Substitutions in a nanobody against an Oceanispirochaeta RNA-binding protein

The target, an RNA-binding protein from Oceanispirochaeta (possibly a single domain of it): MMNMSLLWKGVCSMSETTVQDVYLGNLSYDISDEDLYEILEQFGPVTDVNHIQKKGIAYVKFAQEEDAEMAIKSLEGVPFLGRKLIMDWAKPKKMSTRK

The starting binder, a 126-residue nanobody: QVQLVESGGGLVQPGGSLRLSCAASGSSISNKPMGWYRQAPGKQRELVAHILHKYLTLYADSVKGRFTISRDNAKNTVYLQMNSLKPEDTAVYYCNEVAKGYAGYGRPEPRPGDSWGQGTQVTVSS

Predicted starting complex, target first:
Amino acid sequence: MMNMSLLWKGVCSMSETTVQDVYLGNLSYDISDEDLYEILEQFGPVTDVNHIQKKGIAYVKFAQEEDAEMAIKSLEGVPFLGRKLIMDWAKPKKMSTRK
Amino acid sequence: QVQLVESGGGLVQPGGSLRLSCAASGSSISNKPMGWYRQAPGKQRELVAHILHKYLTLYADSVKGRFTISRDNAKNTVYLQMNSLKPEDTAVYYCNEVAKGYAGYGRPEPRPGDSWGQGTQVTVSS
């Protein structure tokens, strides 16, 4: 019975979202938030877009994990305004601090 | 609400080229996700290419490098340029608007309830 609490942390700690953020990189500076929504919602509902335009990156939340997986599978490495789109699951960036 | 009419199919030898057209009426397709699909005898309709955004296109692995989807907003028309055609490309080709949640390489079927036109036949045969 080892470590069952760790096994369930991803599921039981759904205090944030039900789906991990998706990272987009190598974006052209000409891309708007509306462009990102229009593209990504073709895979399923998008609940948030955090677009850091000057860095050419974005973090996106899908409502459903399978839609995010399909978007990553479909779009990773695809040419987008002459640049290969980088797309993958975002790595956790928050550093735990005391609560 | 949008009416779509495919054209440009025909009989072509292996290695040949065809350009399919999908003329839209009743509604603008500007900035709307559009797709080309095909159905061979005895097979399910499958995705060939998506144009998800004016800057972004996707292709099935079987057609990458040979087919190009494009759009002319002024003519309200989507195209499929098909080069280096093979006998396995023989199918009826359909154009349709990509429904939300149905985009993506490898999805087995289009949105339920969507109407489809008659399509345009492409036959690749020696």

The site combined helical surface, including target Asp35, Ile39, Gln42, Phe43, Asp67 and Leu75, with a hydrophobic strand and loop carrying Val78, Phe80 and Leu81. The nanobody's CDR2 covered much of it, with further contacts from CDR1 and CDR3. Numbering runs sequentially along each chain and follows no antibody scheme.

Every structure and binding outcome here was computed, and none was measured. Each trial modified the working design, meaning the best nanobody so far.

Trial 1 was p.Tyr55Ile in CDR2, where the tyrosine lay against target Ile31, Phe80 and Leu81. Predicted binding was weaker, and the substitution was dropped. The variant had no reliable pose, but a shorter, beta-branched side chain may have reached this hydrophobic patch poorly.

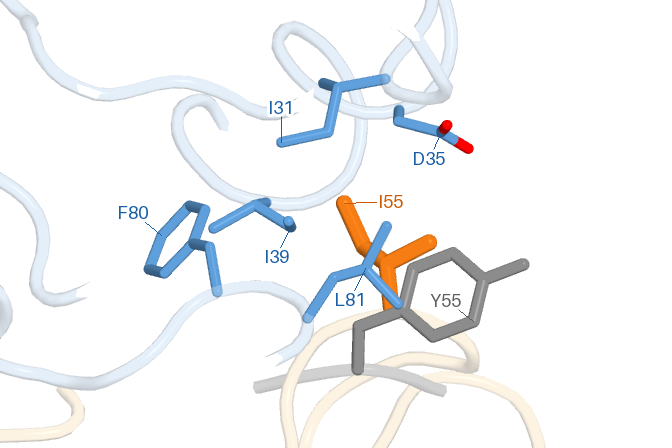
The p.Tyr55Ile substitution, with the old side chain gray, the new one orange, and target Ile31, Asp35, Ile39, Phe80 and Leu81 blue. Here and below, any dashes link polar atoms that lie close in one sampled model; the text goes by what most predictions agree on, which may be fewer bonds.

Trial 2, p.Pro33Tyr/p.Tyr55Ile, paired the same change with replacement of a CDR1 proline that rested on target Gln42. This too was predicted to bind more weakly than the start. The complex could not be modelled with confidence, and since Ile55 had been unfavorable alone, the effect of Tyr33 remained unclear.

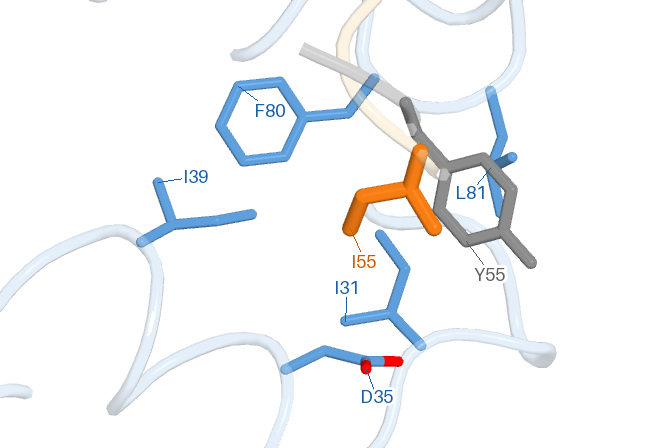
The p.Tyr55Ile part of the pair, with target Ile31, Phe80 and Leu81.

Trial 3 was p.Ala99Glu, at a CDR3 position with no consistent target contact. Predicted binding was stronger, and this became the working design. Glu99 only grazed target Gln42, but binder Tyr102 gained a backbone hydrogen bond to that residue, and binder Arg107 gained one to the backbone of target Phe43. In CDR2, Leu58 picked up target Phe43 while Leu56 lost target Leu75. The glutamate probably acted indirectly, by changing how CDR3 sat.

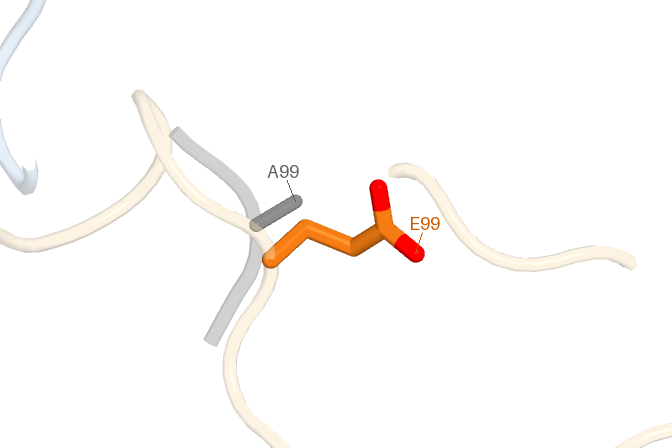
The p.Ala99Glu substitution, with no target residue near enough to draw.

Trial 4 was p.Gly101Ser/p.Ala103Asn in CDR3. The glycine made backbone-to-backbone hydrogen bonds with target Glu41 and Gln42, while the alanine made one with Gln42 and nestled against Gln42 and Phe43. The pair was predicted to be severely damaging, and no dependable pose emerged. Larger side chains may have prevented the close approach that backbone bonding needs, though the two effects could not be separated.

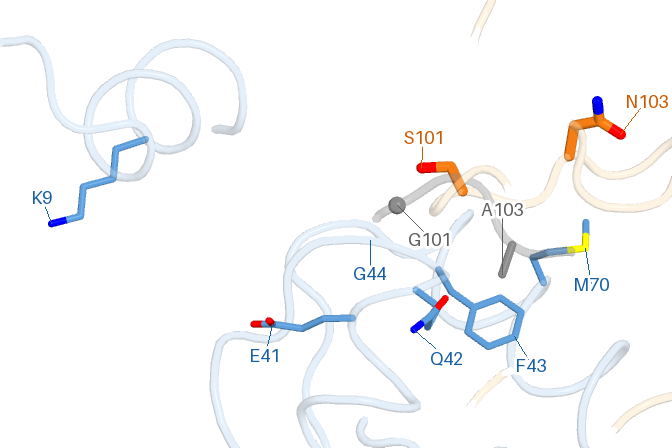
The p.Gly101Ser/p.Ala103Asn pair beside target Glu41, Gln42, Phe43 and Gly44.

Trial 5, p.Gly104Asp, replaced a CDR3 glycine that lightly touched target Phe43, Met70 and Ser74. It was expected to hurt binding. Asp104 merely brushed target Lys73. Binder Lys100 gained contact with target Gln42, but binder Tyr102 and Ala103 lost their backbone bonds to it, and binder Leu58 left target Phe43. The loop may have needed glycine's small size or flexibility.

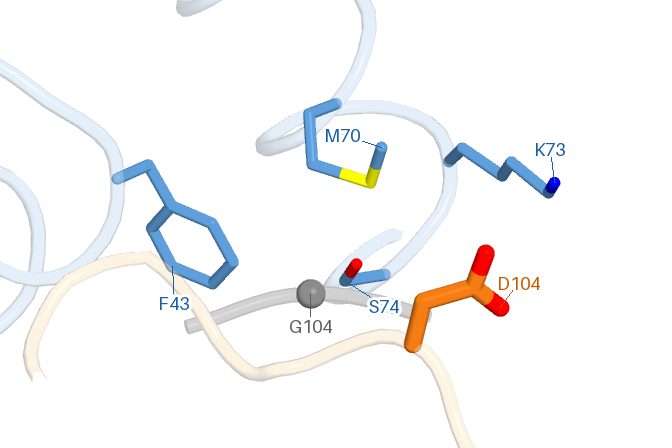
The p.Gly104Asp substitution among target Phe43, Met70, Lys73 and Ser74.

Trial 6 was p.Tyr105Asn/p.Arg107Glu, also in CDR3. The tyrosine skimmed target Met70, Lys73 and Ser74. The arginine formed a salt bridge with target Asp67, hydrogen-bonded to the Phe43 backbone and leaned on Met70. Predicted binding was weaker. Neither new residue held a lasting contact, although binder Leu56 regained target Leu75. Reversing the charge opposite an aspartate was a plausible cause, but this trial did not isolate it.

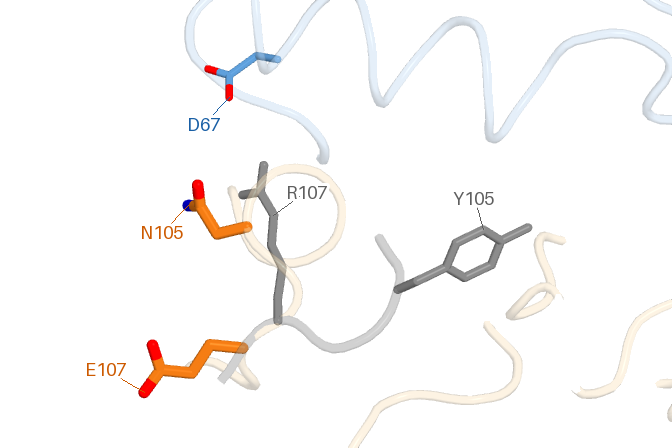
The p.Tyr105Asn/p.Arg107Glu pair with target Asp67, the old binder laid onto the new pose.

Trial 7, p.Leu58Ala, shortened a CDR2 leucine that sat against target Phe43 and Ser74. The variant was predicted to bind far more weakly and could not be placed reliably. Alanine presumably left empty a space that leucine had filled with nonpolar surface.

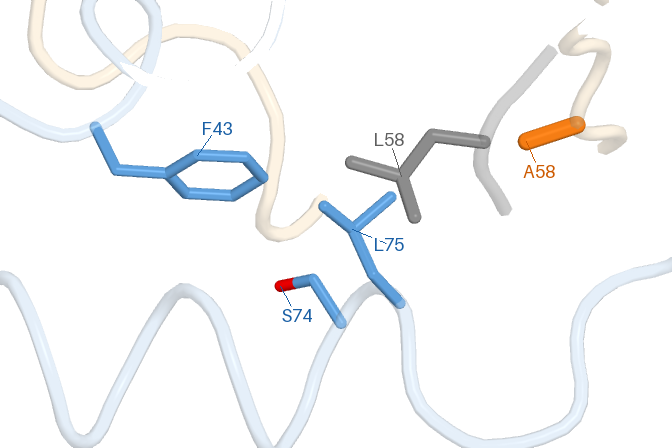
The p.Leu58Ala substitution near target Phe43, Ser74 and Leu75.

Trial 8, p.Leu56Phe, enlarged a CDR2 leucine in contact with target Ile39 and Phe80. Predicted binding was much weaker. With the pose uncertain, the reason could only be guessed, but a rigid ring may have fitted poorly where leucine had sat.

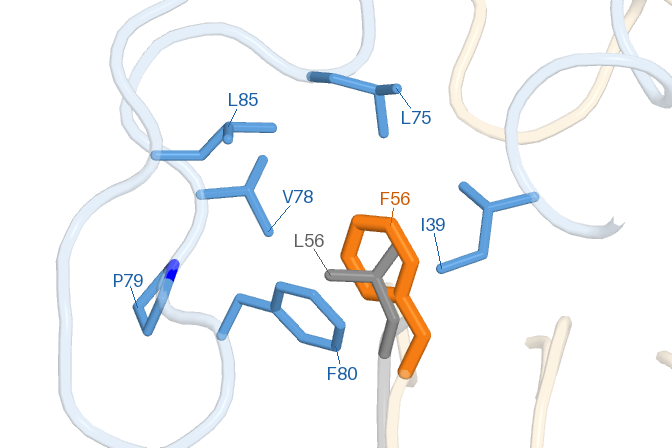
The p.Leu56Phe substitution with target Ile39, Leu75, Val78 and Phe80.

Trial 9 was p.Tyr102Asp, at a CDR3 residue whose backbone bonded to that of target Gln42. It was predicted to be tolerated, with no real gain, so the tyrosine stayed. Asp102 made only slight contact with that glutamine. Binder Arg107 lost its salt bridge and hydrogen bond, binder Leu58 lost target Phe43, and binder Leu56 gained target Leu75. The contacts did not explain why these losses cost so little.

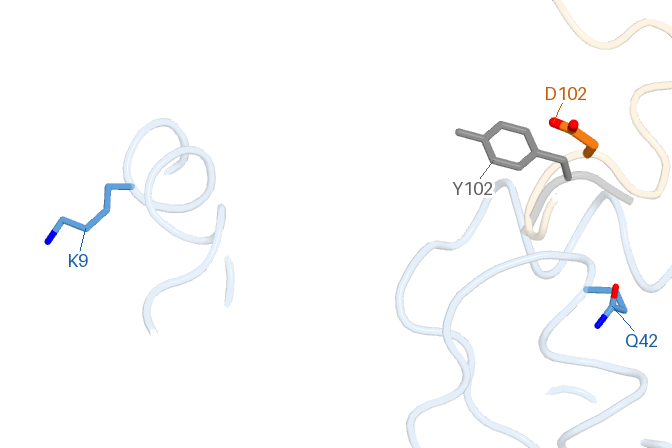
The p.Tyr102Asp substitution beside target Lys9 and Gln42.

Trial 10 was p.Leu52Tyr in CDR2, where the leucine fitted against target Ile39, Gln42 and Phe43. It was expected to hurt badly. No trustworthy pose was found, and the likeliest reading was that tyrosine was too bulky so close to the helix.

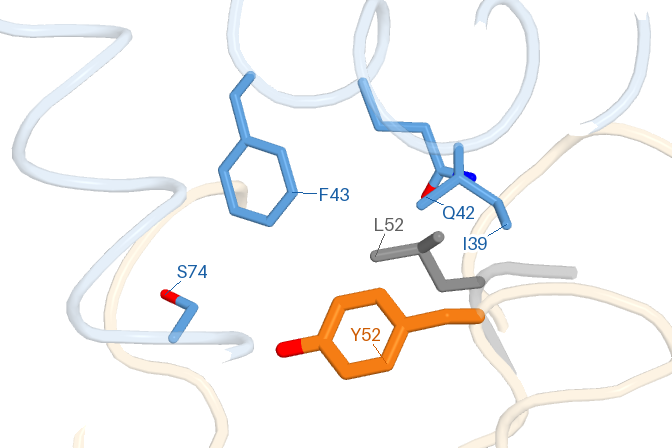
The p.Leu52Tyr substitution with target Ile39, Gln42, Phe43 and Ser74.

Trial 11 was p.Tyr55Phe/p.Thr57Ser in CDR2. The tyrosine lay on target Phe80 and Leu81, and the threonine just reached target Val78. The pair was predicted to be advantageous and joined Glu99 in the working design. Both new residues kept the same contacts, which left the gain unexplained. Removing a hydroxyl beside a hydrophobic patch might have helped, but so might removing threonine's methyl group.

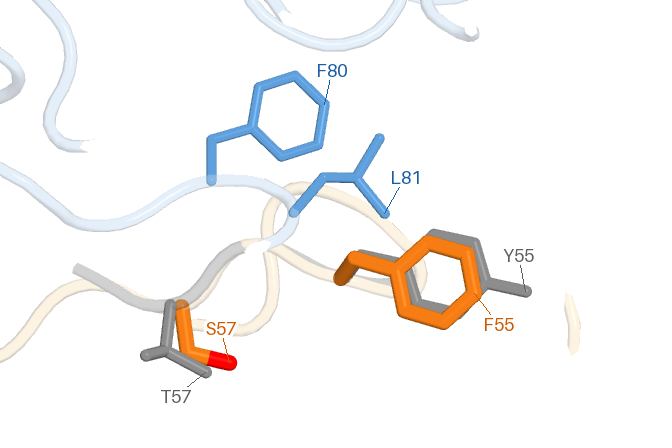
The p.Tyr55Phe/p.Thr57Ser pair near target Phe80 and Leu81.

Trial 12 repeated p.Leu56Phe in this new background, where the leucine still touched target Ile39 and Phe80. Predicted binding was again far weaker. This time the ring could be placed, against target Ile39, Leu75, Val78 and Phe80, while binder His53 lost contact with Phe80. Although it touched more residues, the ring probably crowded the surrounding CDR2 packing.

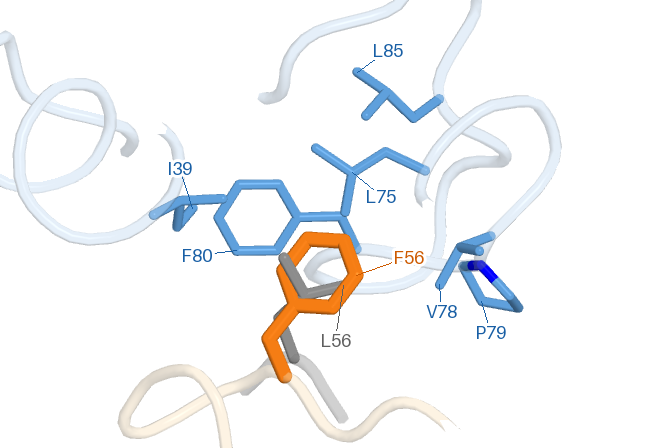
The p.Leu56Phe substitution amid target Ile39, Leu75, Val78 and Phe80.

Trial 13 was p.Leu52Ile/p.Tyr105Phe. The CDR2 leucine contacted target Gln42 and Phe43 and made a backbone hydrogen bond to Gln42, while the CDR3 tyrosine grazed target Met70. The variant was predicted to bind more tightly, and both substitutions were carried forward. Ile52 kept the packing without the hydrogen bond, and Phe105 still grazed the methionine. A better fit at 52 or a less polar ring at 105 could have been responsible, but the contacts did not settle it.

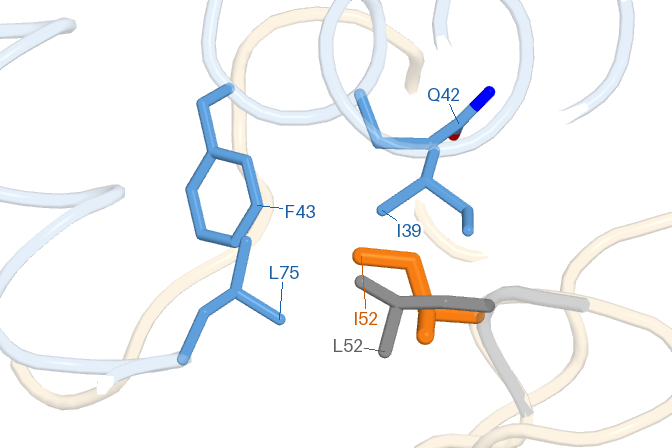
The p.Leu52Ile part of the pair, with target Ile39, Gln42, Phe43 and Leu75.

Trial 14, p.Ala103Leu, changed the CDR3 alanine that lay against target Gln42 and Phe43 and bonded to the Gln42 backbone. It was predicted to be highly damaging. Leucine kept the packing but lost that bond, and the hydrogen bonds from binder Tyr102 and Arg107 to the target backbone went too. Its bulk probably held the loop away from the helix.

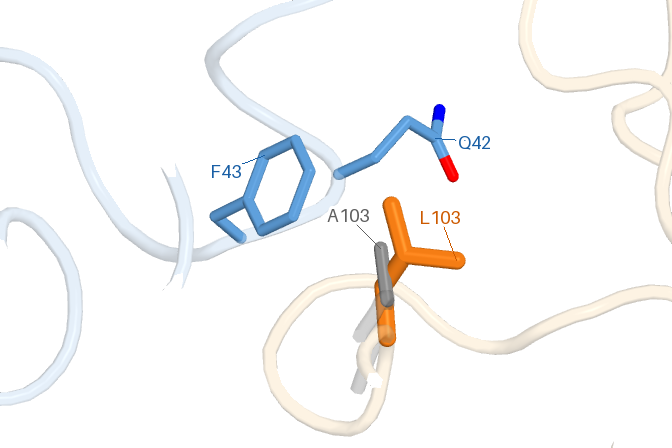
The p.Ala103Leu substitution beside target Gln42 and Phe43.

Trial 15 was p.Arg107Gly, at the CDR3 arginine that engaged target Asp67, Met70 and the Phe43 backbone. The variant was predicted to bind much more weakly. Glycine made no persistent contact, and binder Pro33 also lost target Gln42. Together with trial 6, this suggested that the long, positively charged side chain anchored this part of CDR3.

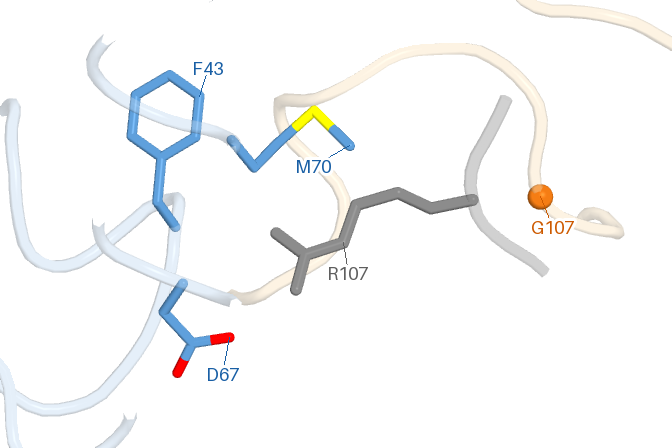
The p.Arg107Gly substitution with target Phe43, Asp67 and Met70.

Trial 16, p.Phe55Trp, enlarged the CDR2 ring resting on target Phe80 and Leu81. Predicted binding was essentially unchanged, and phenylalanine was retained. Tryptophan kept both contacts and added target Asp35, so the position seemed to have spare room that brought no benefit when filled.

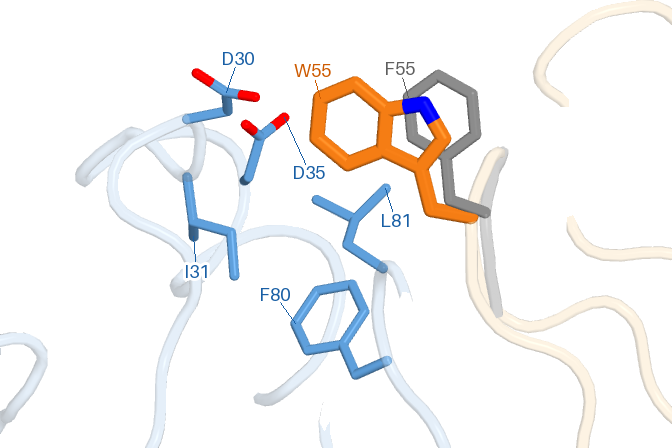
The p.Phe55Trp substitution near target Asp35, Phe80 and Leu81.

Trial 17 was p.Pro33Asp, at the CDR1 proline lying against target Gln42. It was expected to hurt greatly. The aspartate did form a hydrogen bond to the glutamine, but that may not have repaid the loss of proline's packing and rigidity, or the cost of partly burying a charge.

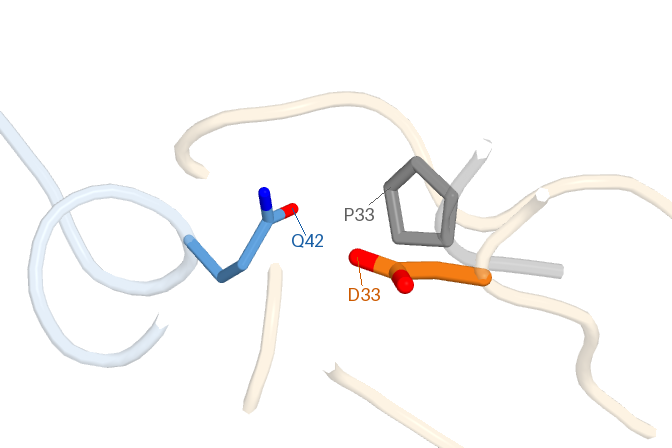
The p.Pro33Asp substitution beside target Gln42.

Trial 18, p.Phe55Met, replaced the CDR2 ring on target Phe80 and Leu81 with a flexible chain. It was predicted to be neutral, and the working design stayed as it was. Methionine kept only the Leu81 contact. Since it was tolerated where isoleucine had not been, reach or the absence of beta-branching seemed to matter more than aromaticity.

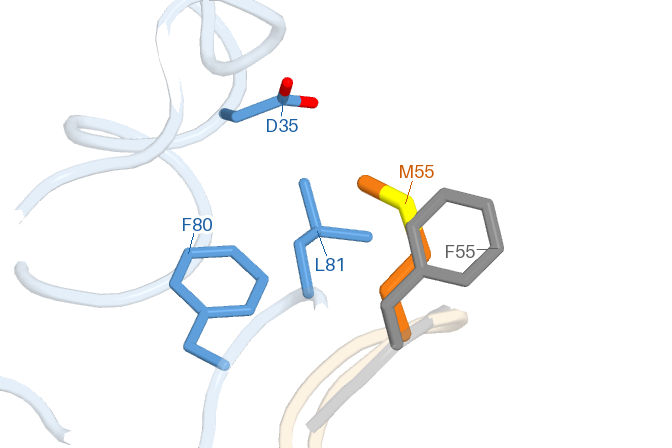
The p.Phe55Met substitution with target Asp35, Phe80 and Leu81.

The best design overall came from trial 13 and carried p.Leu52Ile/p.Tyr55Phe/p.Thr57Ser/p.Ala99Glu/p.Tyr105Phe. Its predicted binding was far stronger than that of the start, and its interface was modelled with confidence.

Its sequence: QVQLVESGGGLVQPGGSLRLSCAASGSSISNKPMGWYRQAPGKQRELVAHIIHKFLSLYADSVKGRFTISRDNAKNTVYLQMNSLKPEDTAVYYCNEVEKGYAGFGRPEPRPGDSWGQGTQVTVSS

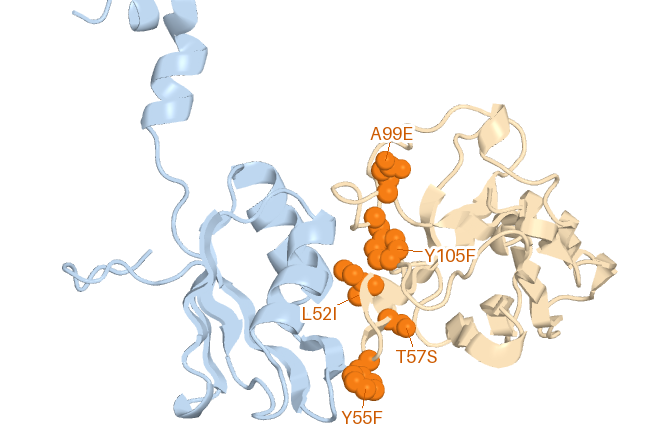
The whole final complex, with the target pale blue, the binder pale orange and the side chains that differ from the start as orange spheres.

In CDR2, the predictions favored hydrophobic side chains of closely matched size: isoleucine or leucine at 52 against target Gln42 and Phe43, and leucines at 56 and 58 across target Ile39, Leu75, Val78 and Phe80. Position 55 was more permissive, accepting phenylalanine, tryptophan or methionine beside target Leu81. Binder His53 supplied hydrogen bonds to target Asp35 and Glu38, though it was never varied.

In CDR3, they favored a backbone at 101 to 103 close enough to bond with target Gln42, small residues at 103 and 104 and possibly 101, and arginine at 107 facing target Asp67. Glutamate at 99 was favored despite hardly meeting the target, as was keeping proline at 33 in CDR1. Ile52, Phe55, Ser57 and Phe105 showed their gains only in pairs. The changes to avoid, as modelled, were aromatic rings at 52 or 56, isoleucine at 55, bulk at 103, aspartate at 33 or 104, and truncation at 58 or 107.